# Mutating a nanobody against an actinomycete beta-hydroxyacyl-ACP dehydratase

The target is beta-hydroxyacyl-ACP dehydratase from Actinomycetes: MLEYADLTAILPHRHPILQVDRVLEVEPGRRIVATKAVTGTEPCFAGLAEGLPQSAYAYPAALIVESLGQAGAVLWLLSAQAGGETPEGTLVFGAARDFEFLGAAYPGDVLRHEVVVESLKPNSAVMRGETWVGERRIAVVGSMLAVARPDTELAAGPTG

The starting nanobody, numbered sequentially along the chain, is: EVQLVESGGGLVKPGGSLRLSCAASGFTIKVRPLAWFRQAPGKEREFVSAIRYLGKTYYADSVKGRFTISRDNAKNSLYLQMNSLRAEDTAVYYCAAKNRINNRNWGVEYFDYWGQGTLVTVSS

This is the structural model for those sequences.
């Protein structure tokens, strides 16, 4: 199990865009199970009108996909640490395809992301992901491409 | 506050053994690349050994076969077992950690956190 503190040592994302809370299990080069709690304090619920029905508080599909993609990024980065060479560089997601949105998550729900590696190359990975709430599968991303880009002057950041 | 604190240094005769420990606090070591470096008097700090997540290990040629790096994630600690010590191993030994995983080499410039060091003296 990896806790949130461990995730800050893996992913460059930070509050409020780090959207994985915990890794329940990971098999580098193969699969990951990670979670993200959905709460009533999510920024996506800010500024909504009063009196709205429950359906208005569905966690947005785009954020579900982002959270799932971050779980895939953890899997890929840890796979690089366990196996052969990976290039130095910034993790970049190139494409995601074959989306299915089968249900919704609401405040009080926990997203469970299950990502598997379908193809692993030195500079890239193709992965497939599913998101569950309990026993309900709510989303599928059939193909996620991850690539490593060499560090550049863009990574130099503030001159300091 | 992140801290790395080395211990276990001391005086030992050639051919002897020591076990260095590095206790980490203020962060967890579990997924971070960790390393030992050393600095002999009048020399630059040099790489000794490193360990990555899932236990892949790396050694400088000068210590390969004599030194063993290990870690205990439950105790949040890094270790260096040093056997068959030689006078040339006399140095201050430093524990180091990277803040995030990456695949960069073991240059001193790629480590974000450093301990204060522990002295190892190998002499007759």
């Amino acid at each position: 199990m990896l806790e949130y503190a461990d995730l800050t040592a893996i992913l460059p994302h930070r509050h409020p865009i780090l959207q994985v809370d915990r890794v329940l299990e990971v098999e580098p080069g193969r699969r990951i199970v990670a979670t993200k709690a959905v709460t009533g304090t999510e920024p996506c619920f800010a500024g909504l009108a009063e009196g709205l029905p429950q359906s208005a508080y569905a966690y947005p599909a785009a954020l579900i996909v982002e959270s799932l993609g971050q779980a895939g990024a953890v899997l890929w980065l840890l796979s690089a640490q366990a196996g052969g060479e990976t290039p130095e560089g910034t993790l970049v997601f190139g494409a995601a395809r074959d989306f299915e949105f089968l249900g919704a998550a609401y405040p009080g729900d926990v997203l469970r992301h299950e990502v598997v590696v379908e193809s692993l190359k030195p500079n890239s990975a193709v992965m497939r992901g599913e998101t569950w709430v309990g026993e309900r599968r709510i989303a599928v991303v059939g193909s996620m491409l991850a690539v490593a880009r060499p560090d550049t002057e863009l990574a130099a950041g503030p001159t300091g | 506050e992140v801290q790395l604190v080395e211990s276990g240094g001391g005086l030992v005769k050639p051919g002897g053994s020591l076990r260095l420990s590095c206790a980490a606090s203020g962060f967890t070591i579990k997924v971070r690349p960790l390393a030992w470096f050393r600095q002999a008097p009048g020399k630059e700090r040099e790489f000794v050994s490193a360990i990555r997540y899932l236990g892949k290990t790396y050694y400088a040629d000068s210590v390969k076969g004599r030194f063993t790096i290990s870690r205990d994630n439950a105790k949040n600690s890094l270790y260096l077992q040093m056997n068959s010590l030689r006078a040339e191993d006399t140095a201050v030994y430093y524990c180091a950690a990277k803040n995030r995983i990456n695949n960069r080499n073991w240059g001193v410039e790629y480590f974000d956190y450093w301990g204060q060091g522990t002295l190892v003296t190998v002499s007759s």

Every binding outcome here, like every structure, comes from a prediction rather than a measurement.

## Trial 1

The binder gets isoleucine in place of Tyr53 (CDR2), which rests against target Leu78, and tyrosine in place of Arg100 (CDR3), which lies on target Ala9 and Pro12. Compared with the starting design, this variant shows a large loss of predicted affinity.

No reliable pose emerges, so neither mutation can be singled out. The starting sequence remains the working design.

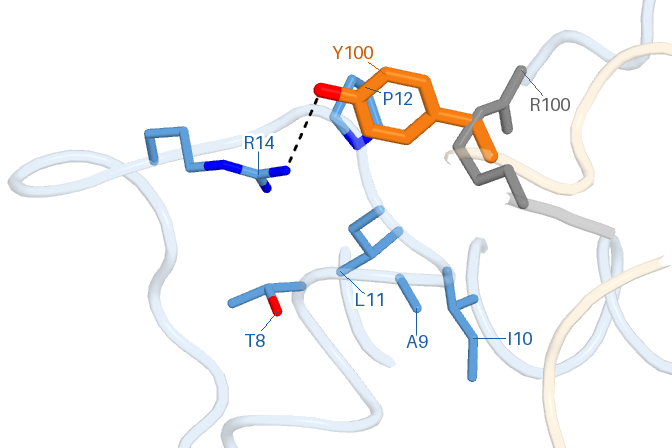
Tyrosine (orange) in place of binder Arg100 (gray), with target residues including Ala9, Pro12 and Arg14 in blue. Throughout, dashed lines are the polar contacts of just the one model drawn; the description keeps to bonds found in a majority of the models.

## Trial 2

Tyrosine in place of Arg100 returns, now with lysine in place of Arg104, a CDR3 residue salt-bridged to target Glu88 and Asp151. The predicted result is impaired binding.

Again the pose is uncertain, and the mutations are dropped. Both trials put a ring at position 100, which may fit poorly there, but neither tests it alone.

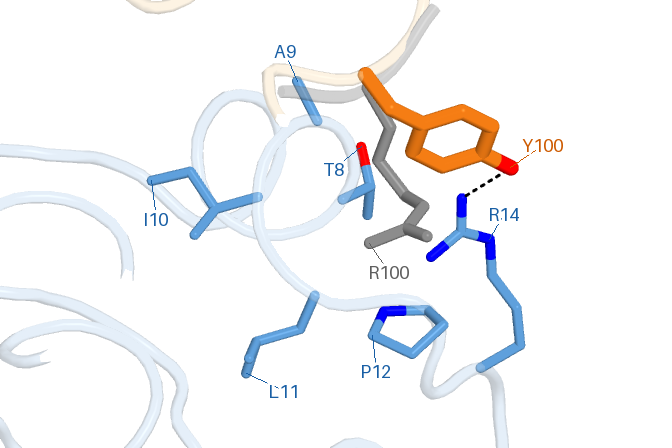
Tyrosine in place of binder Arg100, near target Ala9, Ile10 and Pro12.

## Trial 3

This trial puts glycine in place of Leu54 in CDR2, plus alanine in place of Asn99 and arginine in place of Asn103 in CDR3. Leu54 contacts target Pro28 and Ala82, and Asn99 grazes target Ala9. Asn103 lies along target Thr86, Pro87 and Glu88, hydrogen-bonding to the backbone of the last two. The variant is predicted to stick better than the working design, and replaces it.

Arg103 keeps the packing and trades those hydrogen bonds for a salt bridge with target Glu88, a plausible source of the gain. Gly54 and Ala99 only brush the target, while binder Val31 picks up target Leu2.

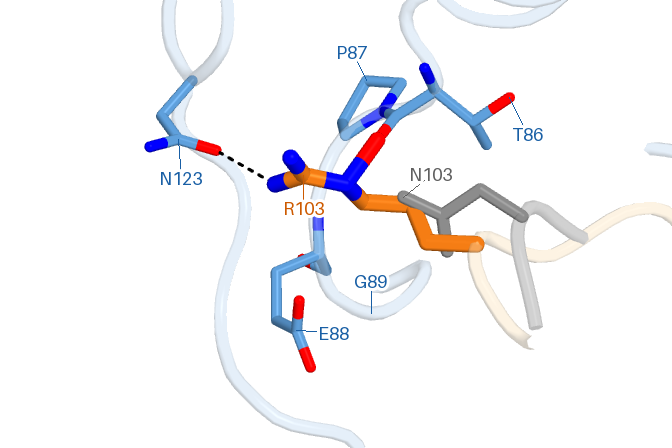
Arginine in place of binder Asn103, beside target Thr86, Pro87 and Glu88.

## Trial 4

The mutations are asparagine in place of Thr28, glutamine in place of both Arg52 and Tyr58, and alanine in place of Ile101. Thr28 (CDR1) hydrogen-bonds to target Asp6 and Arg52 (CDR2) to target Gln81, while Tyr58 skims target Gly84. Ile101 (CDR3) nestles against target Ile10, Leu77 and Gln81 and bonds backbone to backbone with target Ala9. Relative to the working design, computed affinity drops sharply.

The variant has no dependable pose and is discarded. Alanine probably leaves Ile101's largely hydrophobic site underfilled, though the other mutations may contribute.

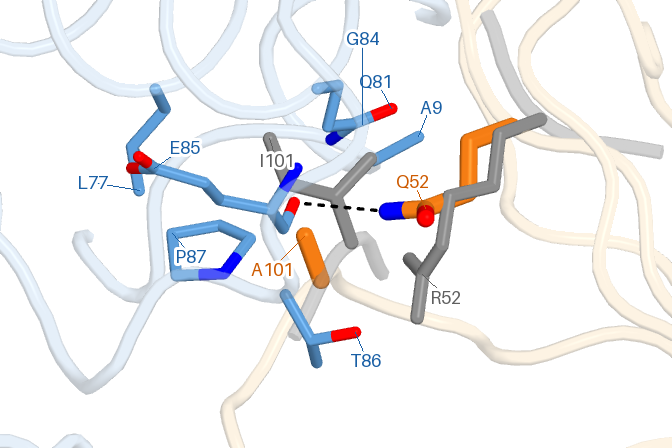
Alanine in place of binder Ile101 and glutamine in place of Arg52, with target Ala9, Leu77 and Gln81.

## Trial 5

The binder takes valine in place of Ala99, which brushes target Ala9, and tyrosine in place of Arg104, which pairs with target Asp151. What follows is a severe impairment of predicted binding, so neither stays.

The variant cannot be placed with confidence. Losing a positive charge near acidic target residues is one possible cause, and crowding by the branched valine is another.

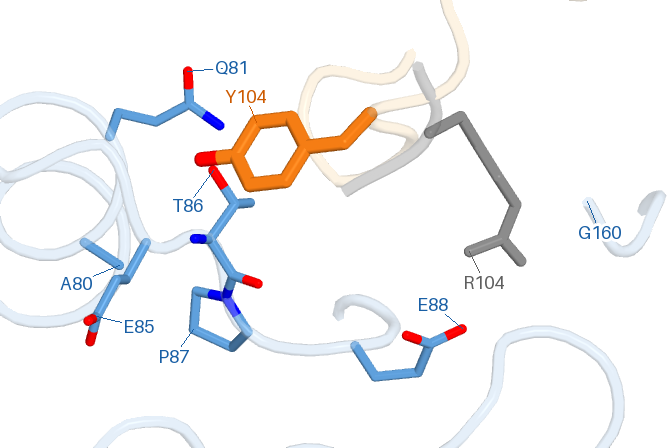
Tyrosine in place of binder Arg104, laid onto the earlier design's pose near target Glu85, Thr86 and Glu88.

## Trial 6

CDR3 receives glycine in place of Asn105 and asparagine in place of Tyr110. Neither old residue touches the target consistently. This binder is expected to hold on better than the working design, and both mutations carry forward.

The new residues make no lasting contact either, so their contacts don't explain the gain. Elsewhere, binder Arg52 gains packing against target Gly84 and a hydrogen bond to target Thr86. The Ile101 backbone bonds to target Gln81, and Arg100 leaves target Ala9 and Pro12. The loop may be settling differently.

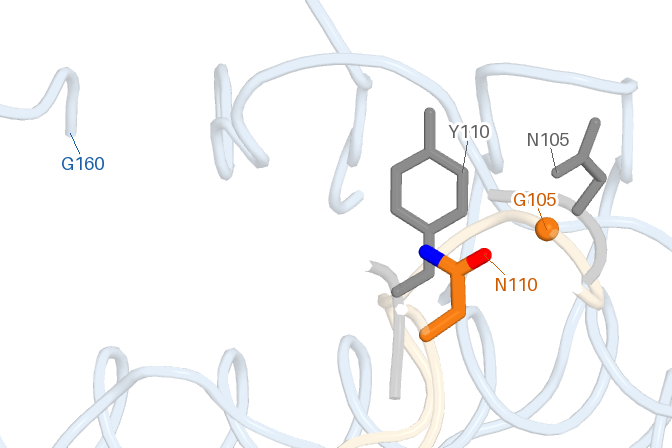
Asparagine in place of binder Tyr110 and glycine in place of Asn105, with target Gly160.

## Trial 7

Next come threonine in place of Arg100, now close to the like-charged target Arg14, and leucine in place of Asn102, which grazes target Thr86. Against the working design, the variant shows a gain in predicted affinity and is adopted.

Thr100 hydrogen-bonds to the backbone of target Ala9, and Leu102 settles against target Pro12 and Leu77. Relieving charge repulsion and covering a nonpolar patch could both help, but their shares can't be separated.

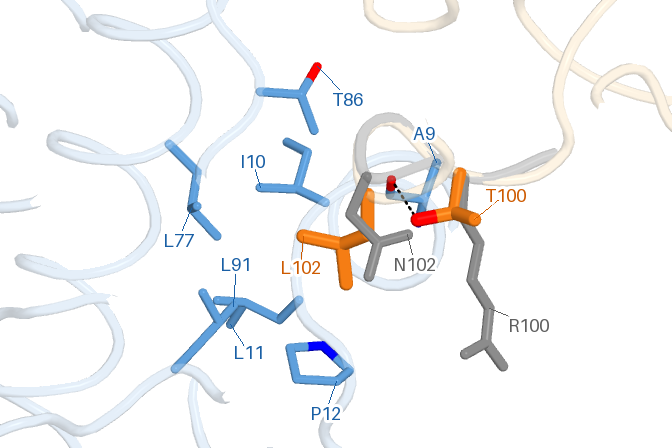
Leucine in place of binder Asn102 and threonine in place of Arg100, with target Ala9, Pro12 and Leu77.

## Trial 8

The binder gets isoleucine in place of Tyr58, which skims target Gly84, and glycine in place of Arg104, which now lies against target Thr86 and salt-bridges target Glu88. Modelled binding is impaired, and the working design stands.

Ile58 makes no stable contact, and Gly104 merely brushes target Pro158. Binder Arg52 and Ile101 lose their hydrogen bonds to target Gln81, although Arg52 gains one to the target Gly84 backbone and Val31 reaches target Asp6. Removing Arg104's charge and packing seems the likelier cause.

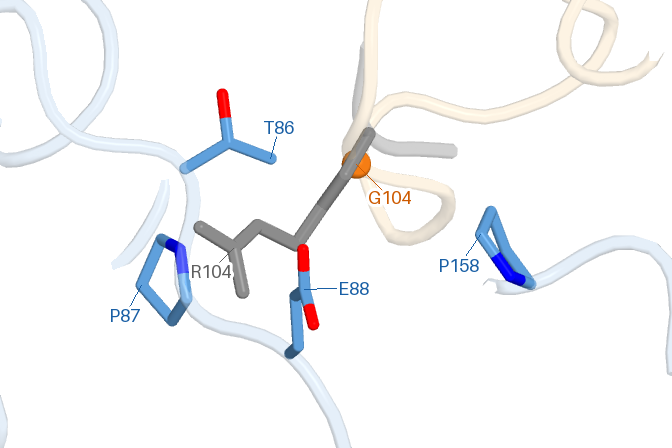
Glycine in place of binder Arg104, with target Thr86, Glu88 and Pro158.

## Trial 9

This trial puts phenylalanine in place of each of Arg32 (CDR1), Thr100 and Leu102, and methionine in place of Ile101. Arg32 and Thr100 engage target Ala9, while Ile101 and Leu102 cover the patch around target Ile10, Pro12 and Leu77. The variant is predicted to stick far worse than the working design.

It yields no trustworthy pose and is set aside. Hydrophobicity alone appears insufficient, perhaps because the rings overcrowd this surface.

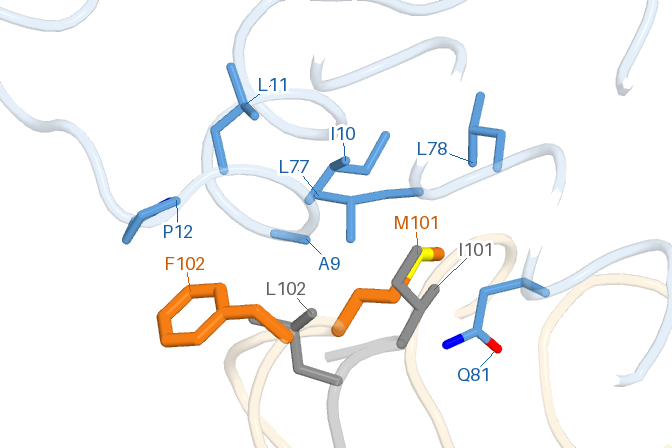
Methionine in place of binder Ile101 and phenylalanine in place of Leu102, with target Ile10, Pro12 and Leu77.

## Trial 10

Here the binder carries asparagine in place of Arg52, tryptophan in place of Tyr53, glutamate in place of Ile101 and tyrosine in place of Leu102. Arg52 hydrogen-bonds to target Gln81 and Thr86, Tyr53 contacts target Pro28, Leu78 and Gln81, and the other two share target Leu77. Compared with the working design, predicted affinity falls steeply.

No pose is convincing, and nothing is kept. Burying glutamate's charge in a hydrophobic site is a reasonable suspect, though the larger rings could also clash.

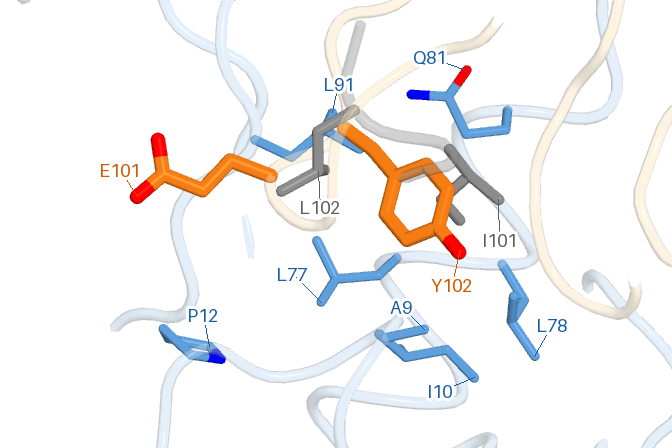
Tyrosine in place of binder Leu102 and glutamate in place of Ile101, with target Ile10, Pro12 and Leu77.

## Trial 11

The mutations are leucine in place of Thr28, the hydrogen-bond partner of target Asp6, and lysine in place of Tyr53, which sits on target Pro28, Leu78 and Gln81. The computed effect is a major impairment of binding, and both are dropped.

Without a reliable pose, the explanation is tentative: leucine's side chain cannot hydrogen-bond, and lysine brings a charge to a mostly nonpolar surface.

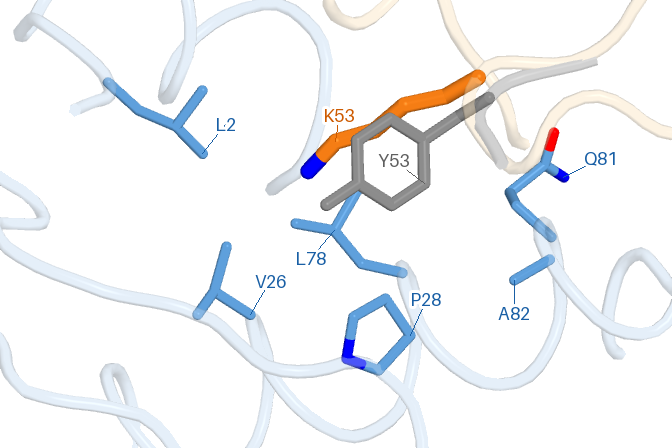
Lysine in place of binder Tyr53, laid onto the earlier design's pose near target Pro28, Leu78 and Gln81.

## Trial 12

The binder takes valine in place of Tyr58, which lightly touches target Gly84, and aspartate in place of Leu102, which covers target Pro12 and Leu77. It is expected to hold far more weakly than the working design, and is rejected.

The pose shifts, leaving Val58 without a regular partner and Asp102 just grazing target Gln81. Binder Arg52 and Thr100 lose their hydrogen bonds to the target. A carboxylate probably suits the nonpolar patch poorly.

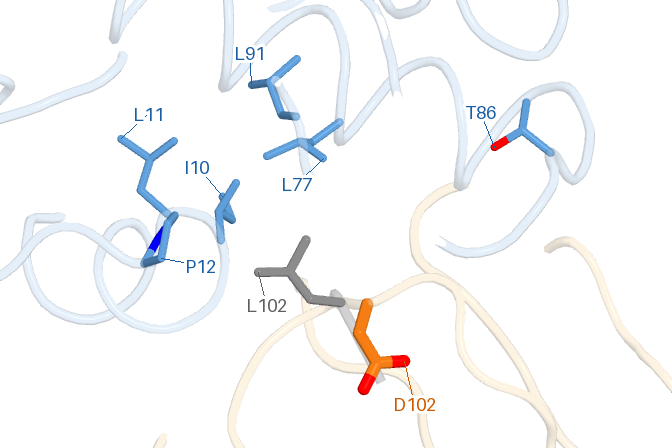
Aspartate in place of binder Leu102, with target Pro12, Leu77 and Leu91.

## Trial 13

This variant has serine in place of Thr28, aspartate in place of Gly54 and asparagine in place of Ala99. Thr28 bonds to target Asp6, while the other two brush target Ala82 and Ala9 respectively. It shows a large loss of modelled affinity against the working design, which stays.

In the shifted pose, Ser28 hardly reaches target Asp6, Asp54 has no persistent contact and Asn99 grazes target Ala9. Binder Arg52 trades its earlier hydrogen bonds for one to the target Gln81 backbone. Threonine's methyl group may help aim its hydroxyl, but the added charge at position 54 could matter too.

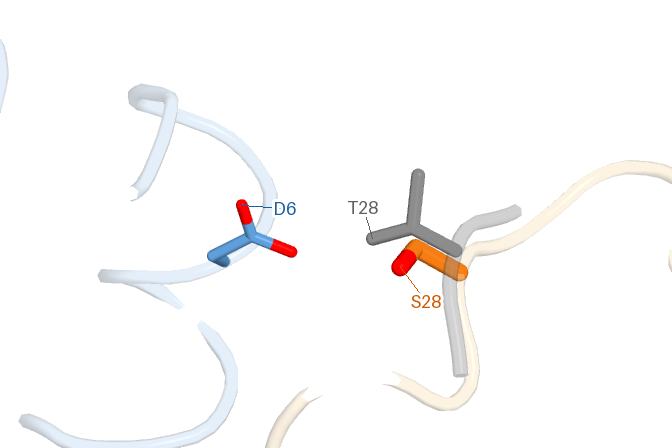
Serine in place of binder Thr28, beside target Asp6.

## Trial 14

CDR2 gets asparagine in place of Arg52, tyrosine in place of Lys56 and glutamate in place of Tyr58, while CDR3 gets proline in place of Val108. Arg52 hydrogen-bonds to target Gln81 and Thr86. All three CDR2 residues touch target Gly84, Tyr58 only faintly, and Val108 has no consistent contact. What follows is enhanced predicted binding, so this becomes the working design.

Asn52 hydrogen-bonds to the backbone of target Gln81 and Gly84, and Tyr56 lies against that glycine. Glu58 and Pro108 make no lasting contact. Binder Arg104 loses its salt bridge to target Glu88 but gains packing against target Glu85.

A short amide and a flat ring plausibly suit the exposed backbone where this target helix ends, though neither is tested alone. Asn52 also appears in trial 10, which suggests that its companions caused that loss.

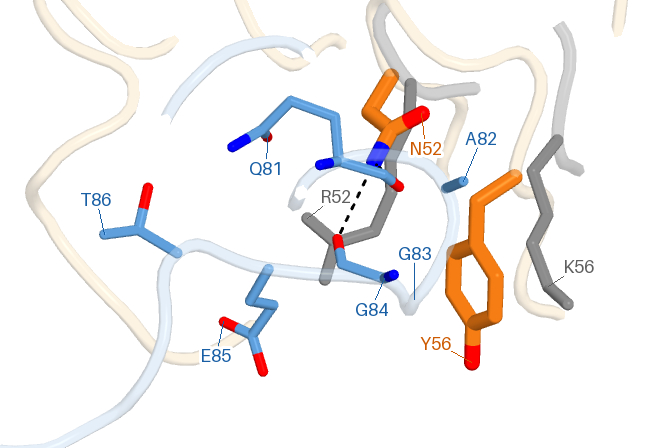
Asparagine in place of binder Arg52 and tyrosine in place of Lys56, with target Gln81, Gly84 and Thr86.

## Trial 15

The binder receives isoleucine in place of Arg32, which leans on target Ala9, and tryptophan in place of Ile101, which fits against target Ile10, Leu77 and Gln81. It is predicted to stick much worse than the working design, and neither mutation is kept.

Trp101 keeps that packing and adds target Leu78, but its backbone bonds to target Gln81 instead of Ala9 and Thr86. Ile32 scarcely touches target Ala9. The pose moves, and binder Thr28 loses target Asp6, which pairs with binder Lys30 instead. The bulky indole may be levering the binder out of position.

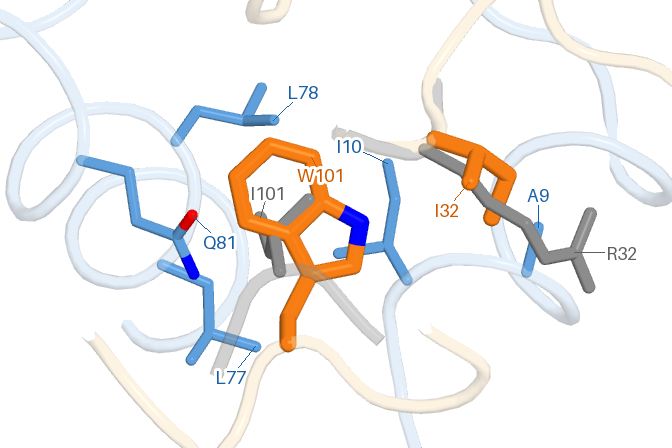
Tryptophan in place of binder Ile101 and isoleucine in place of Arg32, with the old binder laid onto the new pose near target Ala9, Leu77 and Leu78.

## What the predictions favor

The best design overall comes from trial 14 and also carries the mutations of trials 3, 6 and 7. It has a confidently modelled interface and is predicted to bind far better than the start.

Its sequence is: EVQLVESGGGLVKPGGSLRLSCAASGFTIKVRPLAWFRQAPGKEREFVSAINYGGYTEYADSVKGRFTISRDNAKNSLYLQMNSLRAEDTAVYYCAAKATILRRGWGPENFDYWGQGTLVTVSS

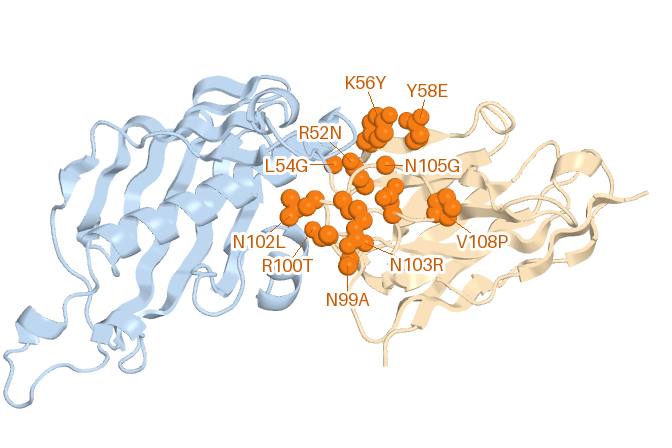
The final complex, with the target pale blue, the binder pale orange and side chains that differ from the start as orange spheres.

In CDR3, the predictions favor medium-sized aliphatic side chains, Ile101 and Leu102, over target Ile10, Pro12 and Leu77. Beside them, the small polar Thr100 bonds to the target Ala9 backbone. Arginine is favored at binder position 104, facing the acidic target loop, where it ends up salt-bridged to Glu85. Binder Gly105 and Trp106 contact that glutamate too.

In CDR1, they favor Thr28 bonding to target Asp6, with Lys30, Val31 and Arg32 lying along the target's N-terminal stretch. In CDR2, they favor Tyr53 against target Pro28 and Leu78, with Asn52 and Tyr56 meeting the backbone around target Gly84.

They disfavor aromatic rings at binder positions 100 to 102, acids at 101 or 102, shrinking Ile101, and replacing Thr28, Tyr53 or Arg104. Every trial combines mutations, so each of these preferences is an inference from the overall pattern.